# Designing a minibinder against a pyridoxamine 5'-phosphate oxidase domain protein

The target is a bacterial pyridoxamine 5'-phosphate oxidase N-terminal domain-containing protein.

Target sequence: MRQCRGSGARPRTRRPDVGTIPKTLHEHINTAFPANVCLVATVLPSGFAQVTPRGSTMVYDDDHLALWERGKGSTNANLKDKTKVTVFLRKPQLREAGVLPKGGIARFYGTAEIHRSGAAYEEVWRRLVQPEKDRDPDKKGFAVLIKVERSEDLDGQPLALA

Starting binder sequence: MRKFKSAEEMSDAFIEEAKNLSPEELAKLADEYSKQLAEFGPDKADLYAEAILAAVDNMSPEDTVEFADLMES

Modelled complex:
Amino acid sequence: MRQCRGSGARPRTRRPDVGTIPKTLHEHINTAFPANVCLVATVLPSGFAQVTPRGSTMVYDDDHLALWERGKGSTNANLKDKTKVTVFLRKPQLREAGVLPKGGIARFYGTAEIHRSGAAYEEVWRRLVQPEKDRDPDKKGFAVLIKVERSEDLDGQPLALA
Amino acid sequence: MRKFKSAEEMSDAFIEEAKNLSPEELAKLADEYSKQLAEFGPDKADLYAEAILAAVDNMSPEDTVEFADLMES
């Protein structure tokens, strides 16, 4: 006998536009590198923007991106708990498919959370693409989770979840 | 390096200048342009990001890995 499904009322659905990473983009983000590379932008203490490529960028869960920071350069010093970040993804194929508008670019606005040990730290390392593992063979870096607050296309329109 | 009057002008120039550069040459150009980006403020970072992404789109995977490593250091 099949177990009865959904005996209670599940909430109908979450708003597809609110505070999440579109599921249709998860694999595109996770496979962006090395065919392309996601960029991470921060605002330095000086007030100036810094934009750097981060090949380690991945989807951690429905609401978080993550990256592995190897501890070099000024971006490392700037990335700490509560740092605001913007992540950029480009997939020309998504433009061609009509999923993203001009440029095939998505932007993800979020806030950093630093993990130097523990479950998130180990999971980000485990998922790290091989070129990035090869650049930190002694596992001396740390995980940065990015809680995504909104996701937009190049025109600033909220991304569709489906 | 020349001075640009807008982030849009700088982005267009970067894309044109970036054509056929090695990872080392692209990293140097990106570094030079990022210094001027600071004068436009953080709300224009997306134009520079778009320019970098367009330039990387024409690189081999091996060159992209090298470029990313150079920029991260």

All structures and binding outcomes here are computed predictions, and none has been measured in the laboratory.

## Variant 1

Q: Binder Ala38, in helix 2, rests against target Phe48. Is A38G tolerated without loss of predicted affinity?

A: Yes, and predicted affinity even improves, so this becomes the running best. Gly38 only grazes target Phe48, while binder Asp57 gains a hydrogen bond to target Asn36. Removing the methyl group may let the binder settle differently, though the local contacts do not explain the gain.

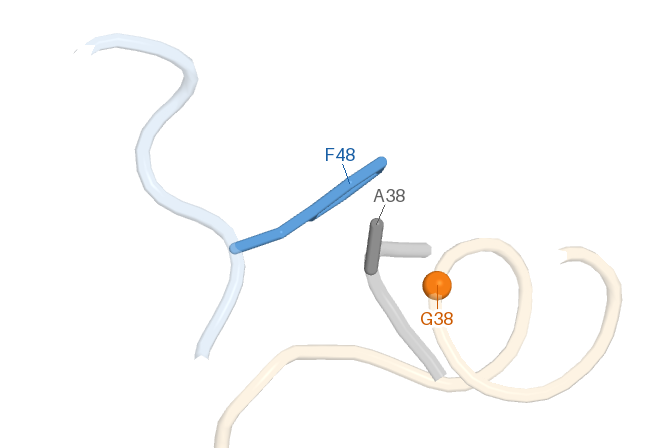
A38G beside target Phe48, with the old side chain in gray, the new residue in orange and the target in blue. Each close-up shows one of several predicted models, with close polar atoms joined by dashes; the text follows the consensus of the predictions, so the two can differ.

## Variant 2

Q: Binder Ala55 has no consistent target contact, Val56 touches target Asn36 and Val37, and binder Val65 touches target Phe33 and Pro131. Which label fits A55M/V56T/V65Q: beneficial, detrimental or neutral?

A: Strongly detrimental in the prediction, and the running best stands. The binder cannot be placed reliably. Making two nonpolar contact residues more polar may be responsible, but no replacement is tested alone.

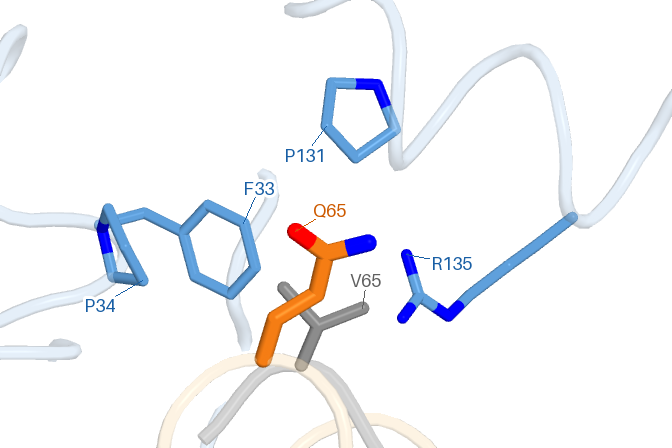
V65Q with target Phe33, Pro34, Pro131 and Arg135.

## Variant 3

Q: Binder Asp69, in helix 4, forms salt bridges with target Arg70 and Arg135. What is D69E likely to do to binding?

A: Likely nothing: the prediction is about the same, and the replacement is not kept. Glu69 retains both bridges, suggesting that either acid suits these arginines. Elsewhere, binder Glu50 gains contact with target Leu154, while binder Glu72 loses its salt bridge to target Arg54.

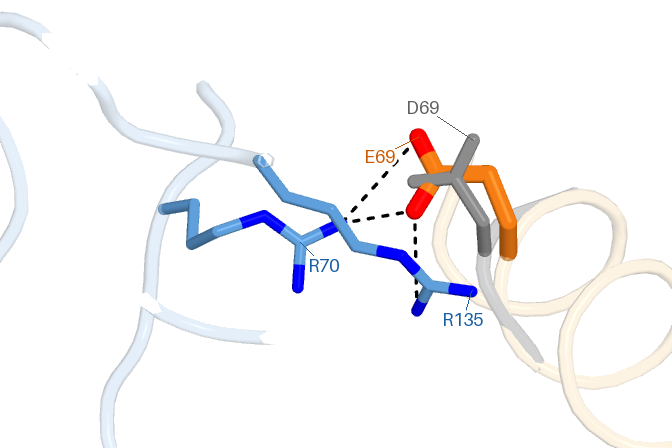
D69E with target Arg70 and Arg135.

## Variant 4

Q: Binder Tyr48 lies against target Val51, binder Asp69 pairs with the two target arginines, and binder Ser73 just brushes target Lys72 and Gly73. Is Y48R/D69E/S73N tolerated without loss of predicted affinity?

A: No, predicted affinity falls, and the variant is dropped. No dependable bound arrangement emerges. Since D69E alone is neutral, suspicion falls on the other two replacements, perhaps on the charge that Arg48 brings near a nonpolar valine.

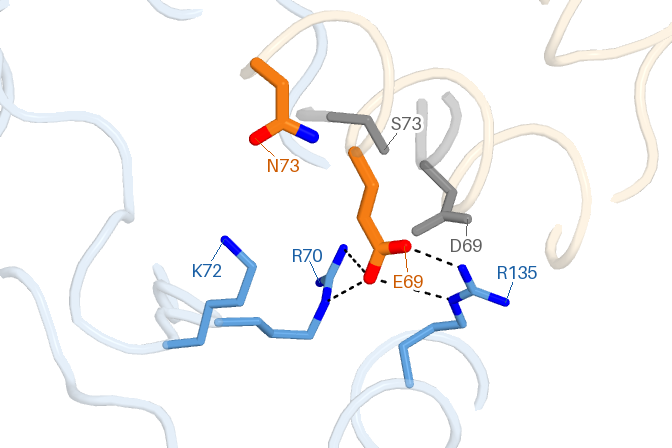
D69E/S73N with target Arg70, Lys72 and Arg135.

## Variant 5

Q: Binder Leu53, in helix 3, sits against target Leu39 and Arg90, and binder Asp69 bridges target Arg70 and Arg135. Is L53Q/D69E beneficial, detrimental or neutral?

A: Detrimental, as modelled, so the running best is unchanged. The new contacts are uncertain. With D69E neutral by itself, L53Q is the probable cause, plausibly because a polar amide is a poor match for a largely hydrophobic patch.

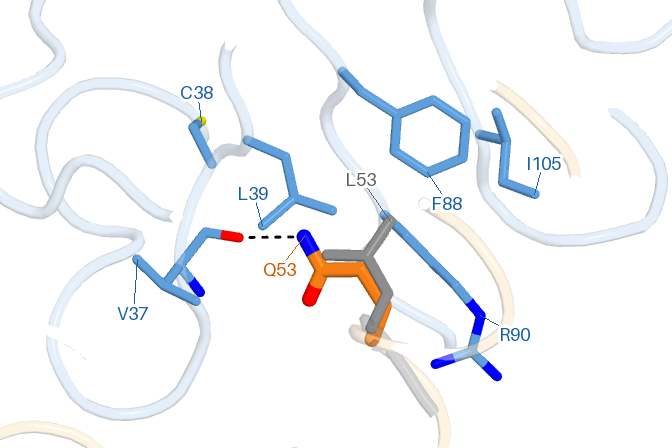
L53Q with target Val37, Cys38, Leu39, Phe88, Arg90 and Ile105.

## Variant 6

Q: Binder Leu53 contacts target Leu39 and Arg90, while binder Met71, in helix 4, contacts target Pro53. What is L53I/M71N likely to do to binding?

A: It is predicted to diminish binding greatly, and neither replacement is kept. The binder finds no convincing position. Isoleucine branches closer to the backbone than leucine and may fit badly, while asparagine puts a polar group near a proline ring. Either could be at fault.

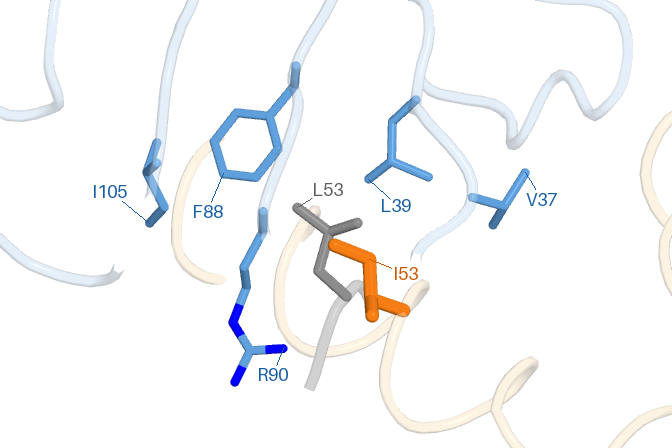
L53I with target Val37, Leu39, Phe88, Arg90 and Ile105.

## Variant 7

Q: In helix 4, binder Val65 touches target Phe33 and Pro131, and binder Met71 touches target Pro53. Is V65I/M71A tolerated without loss of predicted affinity?

A: Yes, and computed affinity rises, so both replacements carry forward. Ile65 adds target Pro34 to its partners, and Ala71 still reaches target Pro53. Binder Glu50 and Thr64 also gain contact with target Leu154 and Asn36, respectively. Fuller nonpolar packing at position 65 may help, but the credit cannot be divided.

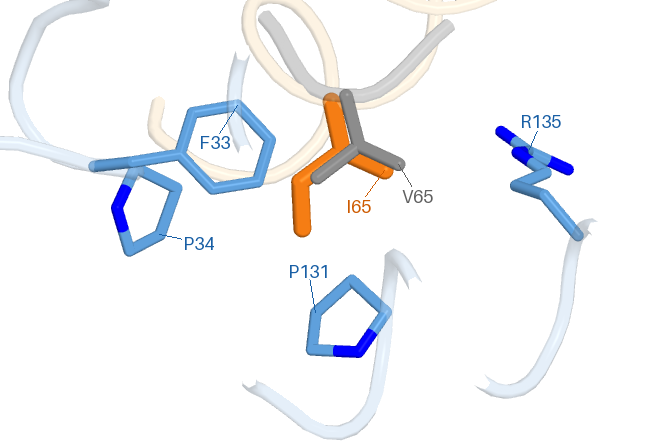
V65I with target Phe33, Pro34, Pro131 and Arg135.

## Variant 8

Q: Binder Ser34, in helix 2, makes no lasting contact with the target. Which label fits S34N: beneficial, detrimental or neutral?

A: Beneficial in the prediction, making this the running best. Asn34 lies against target Gln50 and Val51 and hydrogen-bonds to the backbone of that valine. The longer amide side chain apparently reaches a polar partner that serine cannot.

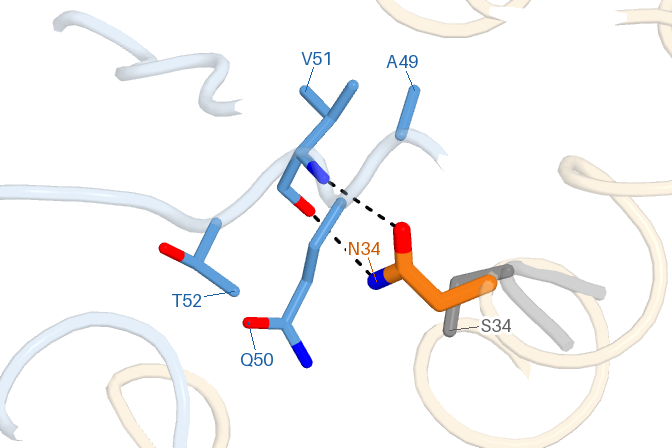
S34N with target Ala49, Gln50, Val51 and Thr52.

## Variant 9

Q: Binder Asp69 still pairs its charge with target Arg70 and Arg135. What is D69L likely to do to binding?

A: Likely diminish it, by the prediction, so Asp69 stays. Leu69 touches target Glu132 and Arg135 and has a backbone hydrogen bond to the latter, but both salt bridges disappear. That loss seems to outweigh new packing of binder Asp46 against target Arg107 and the separation of binder Glu72 from the like-charged target Glu69.

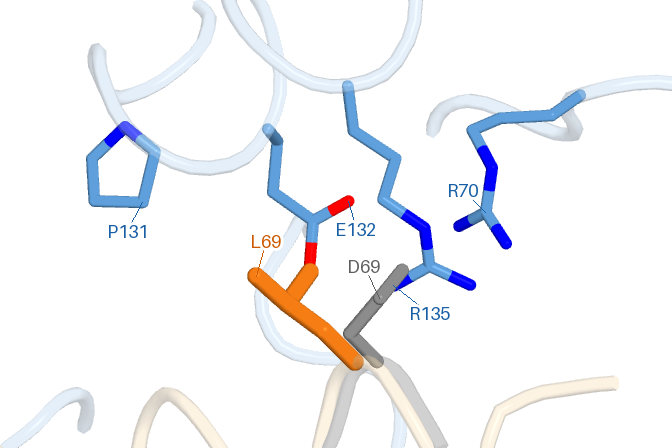
D69L with target Arg70, Pro131, Glu132 and Arg135.

## Variant 10

Q: Binder Leu53 now touches target Leu39, Arg90 and Ile105, with a backbone hydrogen bond to target Asn36. Is L53F tolerated without loss of predicted affinity?

A: Yes, and modelled affinity improves, so Phe53 joins the running best. It keeps those packing partners and adds target Phe88 and Leu89, although binder positions 53 and 57 lose their hydrogen bonds to target Asn36. The broad aromatic ring probably covers this hydrophobic patch more fully.

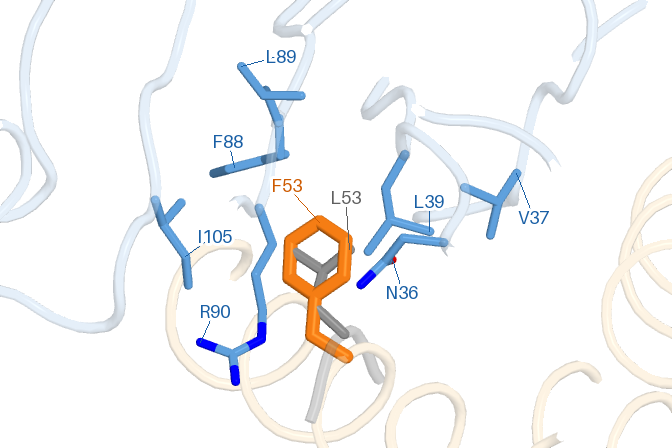
L53F with target Asn36, Val37, Leu39, Phe88, Leu89, Arg90 and Ile105.

## Variant 11

Q: Binder Asp46 touches target Phe88 and forms a salt bridge with target Arg107. Binder Ala68 and Ala71 both meet target Pro53, and Ala68 also meets target Phe33. Is D46S/A68K/A71S beneficial, detrimental or neutral?

A: Severely detrimental, as computed, and the variant is discarded. No reliable complex is predicted. A long, charged lysine may not fit where alanine sits, but the removed acid and the polar Ser71 could also contribute.

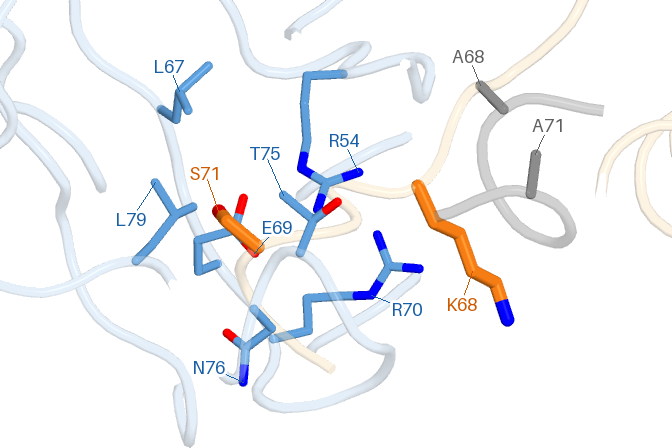
A68K/A71S laid onto the earlier design's pose, with target Arg54, Leu67, Glu69, Arg70, Thr75, Asn76 and Leu79.

## Variant 12

Q: In helix 3, binder Asp46 contacts target Phe88 and Arg107, binder Tyr48 contacts target Val51, and binder Glu50 contacts target Leu154. What is D46M/Y48F/E50L likely to do to binding?

A: It is expected to enhance binding, and all three replacements carry forward. Met46 gives up the salt bridge but lies against target Phe88, Arg107 and Leu154. Binder Phe48 and Leu50 keep their predecessors' partners, and binder Asp69 gains a backbone hydrogen bond to target Arg70. A more hydrophobic helix seems to suit this surface, though no single replacement can be credited.

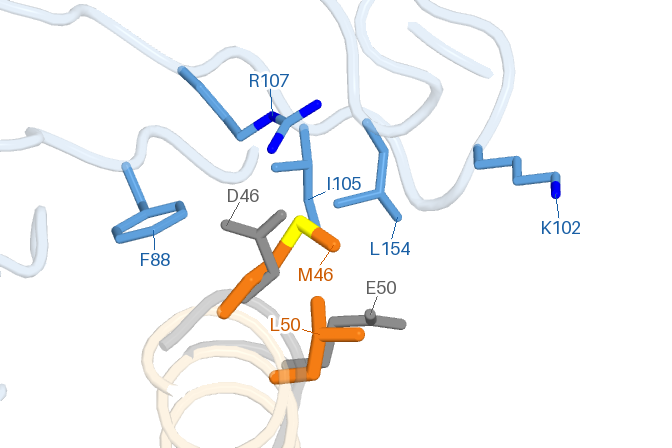
D46M/E50L with target Phe88, Lys102, Ile105, Arg107 and Leu154.

## Variant 13

Q: Binder Met46 touches target Phe88, Arg107 and Leu154; binder Phe53 touches target Leu39, Phe88, Leu89 and Arg90; and binder Ala68 touches target Phe33 and Pro53. Is M46D/F53Q/A68L tolerated without loss of predicted affinity?

A: No, predicted affinity drops sharply, and the running best holds. The placement is too uncertain to give contacts. Glutamine at position 53 is again a suspect, though losing Met46 or crowding position 68 may also matter.

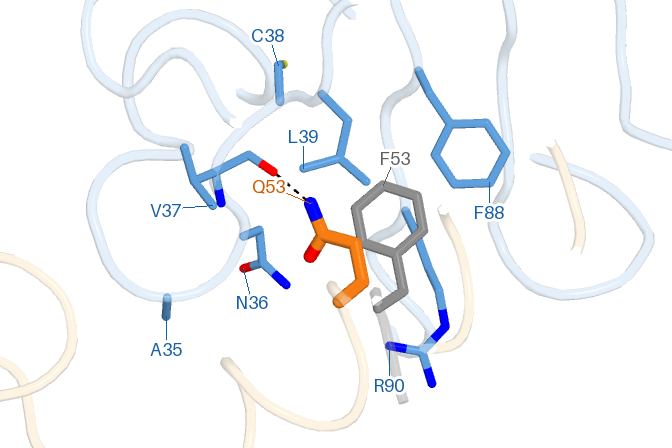
F53Q with target Ala35, Asn36, Val37, Cys38, Leu39, Phe88 and Arg90.

## Variant 14

Q: Binder Ile65 nestles against target Phe33, Pro34 and Pro131. Which label fits I65Y: beneficial, detrimental or neutral?

A: Detrimental in the prediction, so Ile65 remains. Tyr65 hydrogen-bonds to target Arg135 and the backbone of target Pro131, but leaves Pro34. Binder Val56 and Thr64 also lose contact with target Asn36 and Phe33, respectively. The bulky ring may disturb nearby packing more than its hydrogen bonds can repay.

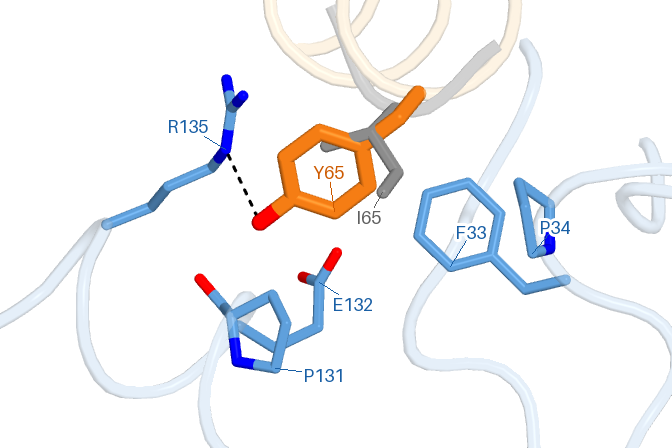
I65Y with target Phe33, Pro34, Pro131, Glu132 and Arg135.

## Variant 15

Q: Binder Ala68 sits against target Phe33 and Pro53. What is A68V likely to do to binding?

A: Likely nothing, as predicted binding hardly moves, and Ala68 is retained. Val68 keeps both partners and adds target Val37. There appears to be room for a slightly larger nonpolar group, but no clear reward for it.

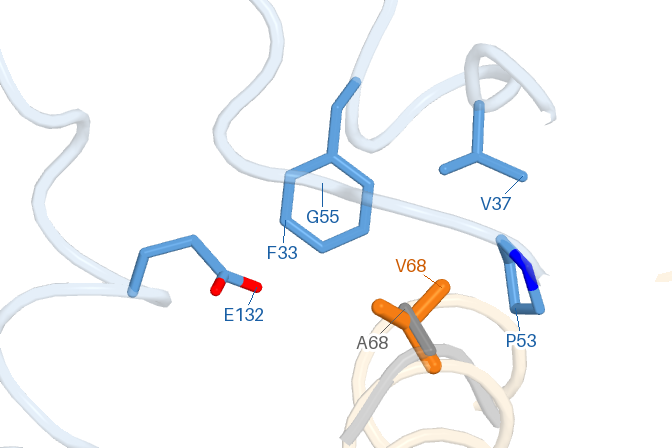
A68V with target Phe33, Val37, Pro53, Gly55 and Glu132.

## Variant 16

Q: Binder Asn34 touches target Gln50 and hydrogen-bonds to the backbone of target Val51. Binder Thr64 touches target Phe33, Pro34 and Val37. Is N34W/T64L tolerated without loss of predicted affinity?

A: No, computed affinity declines, and the variant is set aside. Trp34 contacts target Leu44 and Gln50 but lacks the hydrogen bond, while Leu64 meets only target Asn36 and Val37. Binder Val56 loses those same two residues, and binder Asp69 loses its backbone hydrogen bond to target Arg70. Either larger side chain may be unseating the binder.

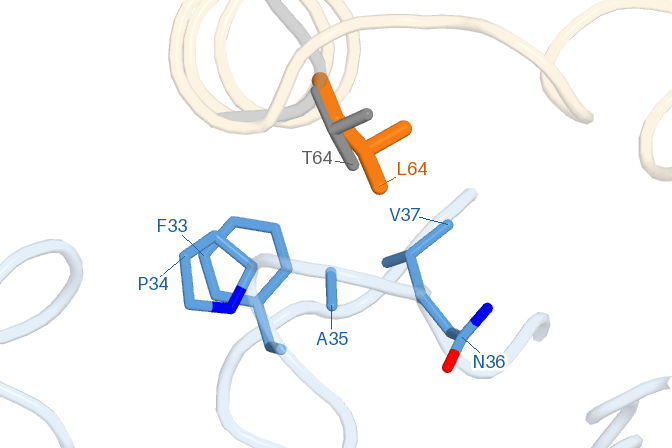
T64L with target Phe33, Pro34, Ala35, Asn36 and Val37.

## Variant 17

Q: Binder Ile52, in helix 3, rests on target Leu39 and Val51. Is I52L beneficial, detrimental or neutral?

A: Neutral, as modelled, so the running best keeps Ile52. Leu52 touches the same two residues, suggesting that hydrophobic bulk matters more here than where the side chain branches.

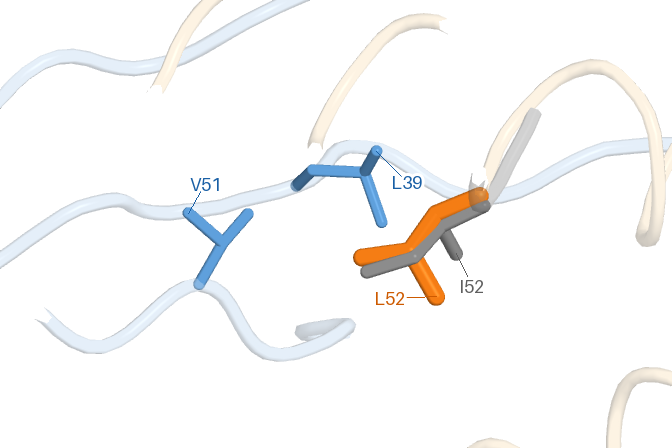
I52L with target Leu39 and Val51.

## The overall best design

The best design is variant 12, which carries S34N/A38G/D46M/Y48F/E50L/L53F/V65I/M71A. It is predicted to bind far better than the starting design, and its interface is modelled with confidence.

Final binder sequence: MRKFKSAEEMSDAFIEEAKNLSPEELAKLADEYNKQLGEFGPDKAMLFALAIFAAVDNMSPEDTIEFADLAES

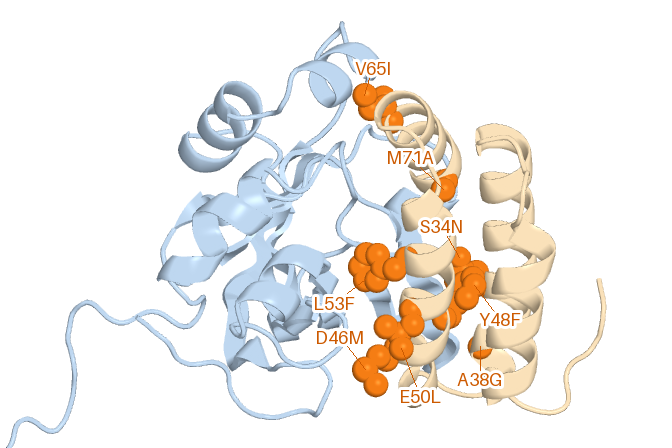
The whole final complex, with the target in pale blue, the binder in pale orange and the side chains that differ from the start as orange spheres.

## What this target wants from a binder

The predictions favor a hydrophobic helix 3 laid across the target's strands. Binder position 53 does best with phenylalanine, against target Leu39, Phe88, Leu89 and Arg90. Binder Met46, Phe48 and Leu50 are favored as a group, and position 52 accepts isoleucine or leucine.

Along helix 4, they favor modest nonpolar side chains facing target Phe33, Pro34, Pro53 and Pro131: binder Ile65 together with Ala71, and alanine or valine at position 68. Binder position 69 does best with an acid, aspartate or glutamate, for target Arg70 and Arg135. In helix 2, glycine is favored at position 38, and asparagine at 34, where it reaches the backbone of target Val51.

The predictions argue against tyrosine at binder position 65, leucine at 69 and probably glutamine at 53. Less certainly, because the replacements come in groups, they discourage extra bulk at 34 and 64 together, and polar or charged residues at the nonpolar contact positions 48, 56, 65, 68 and 71.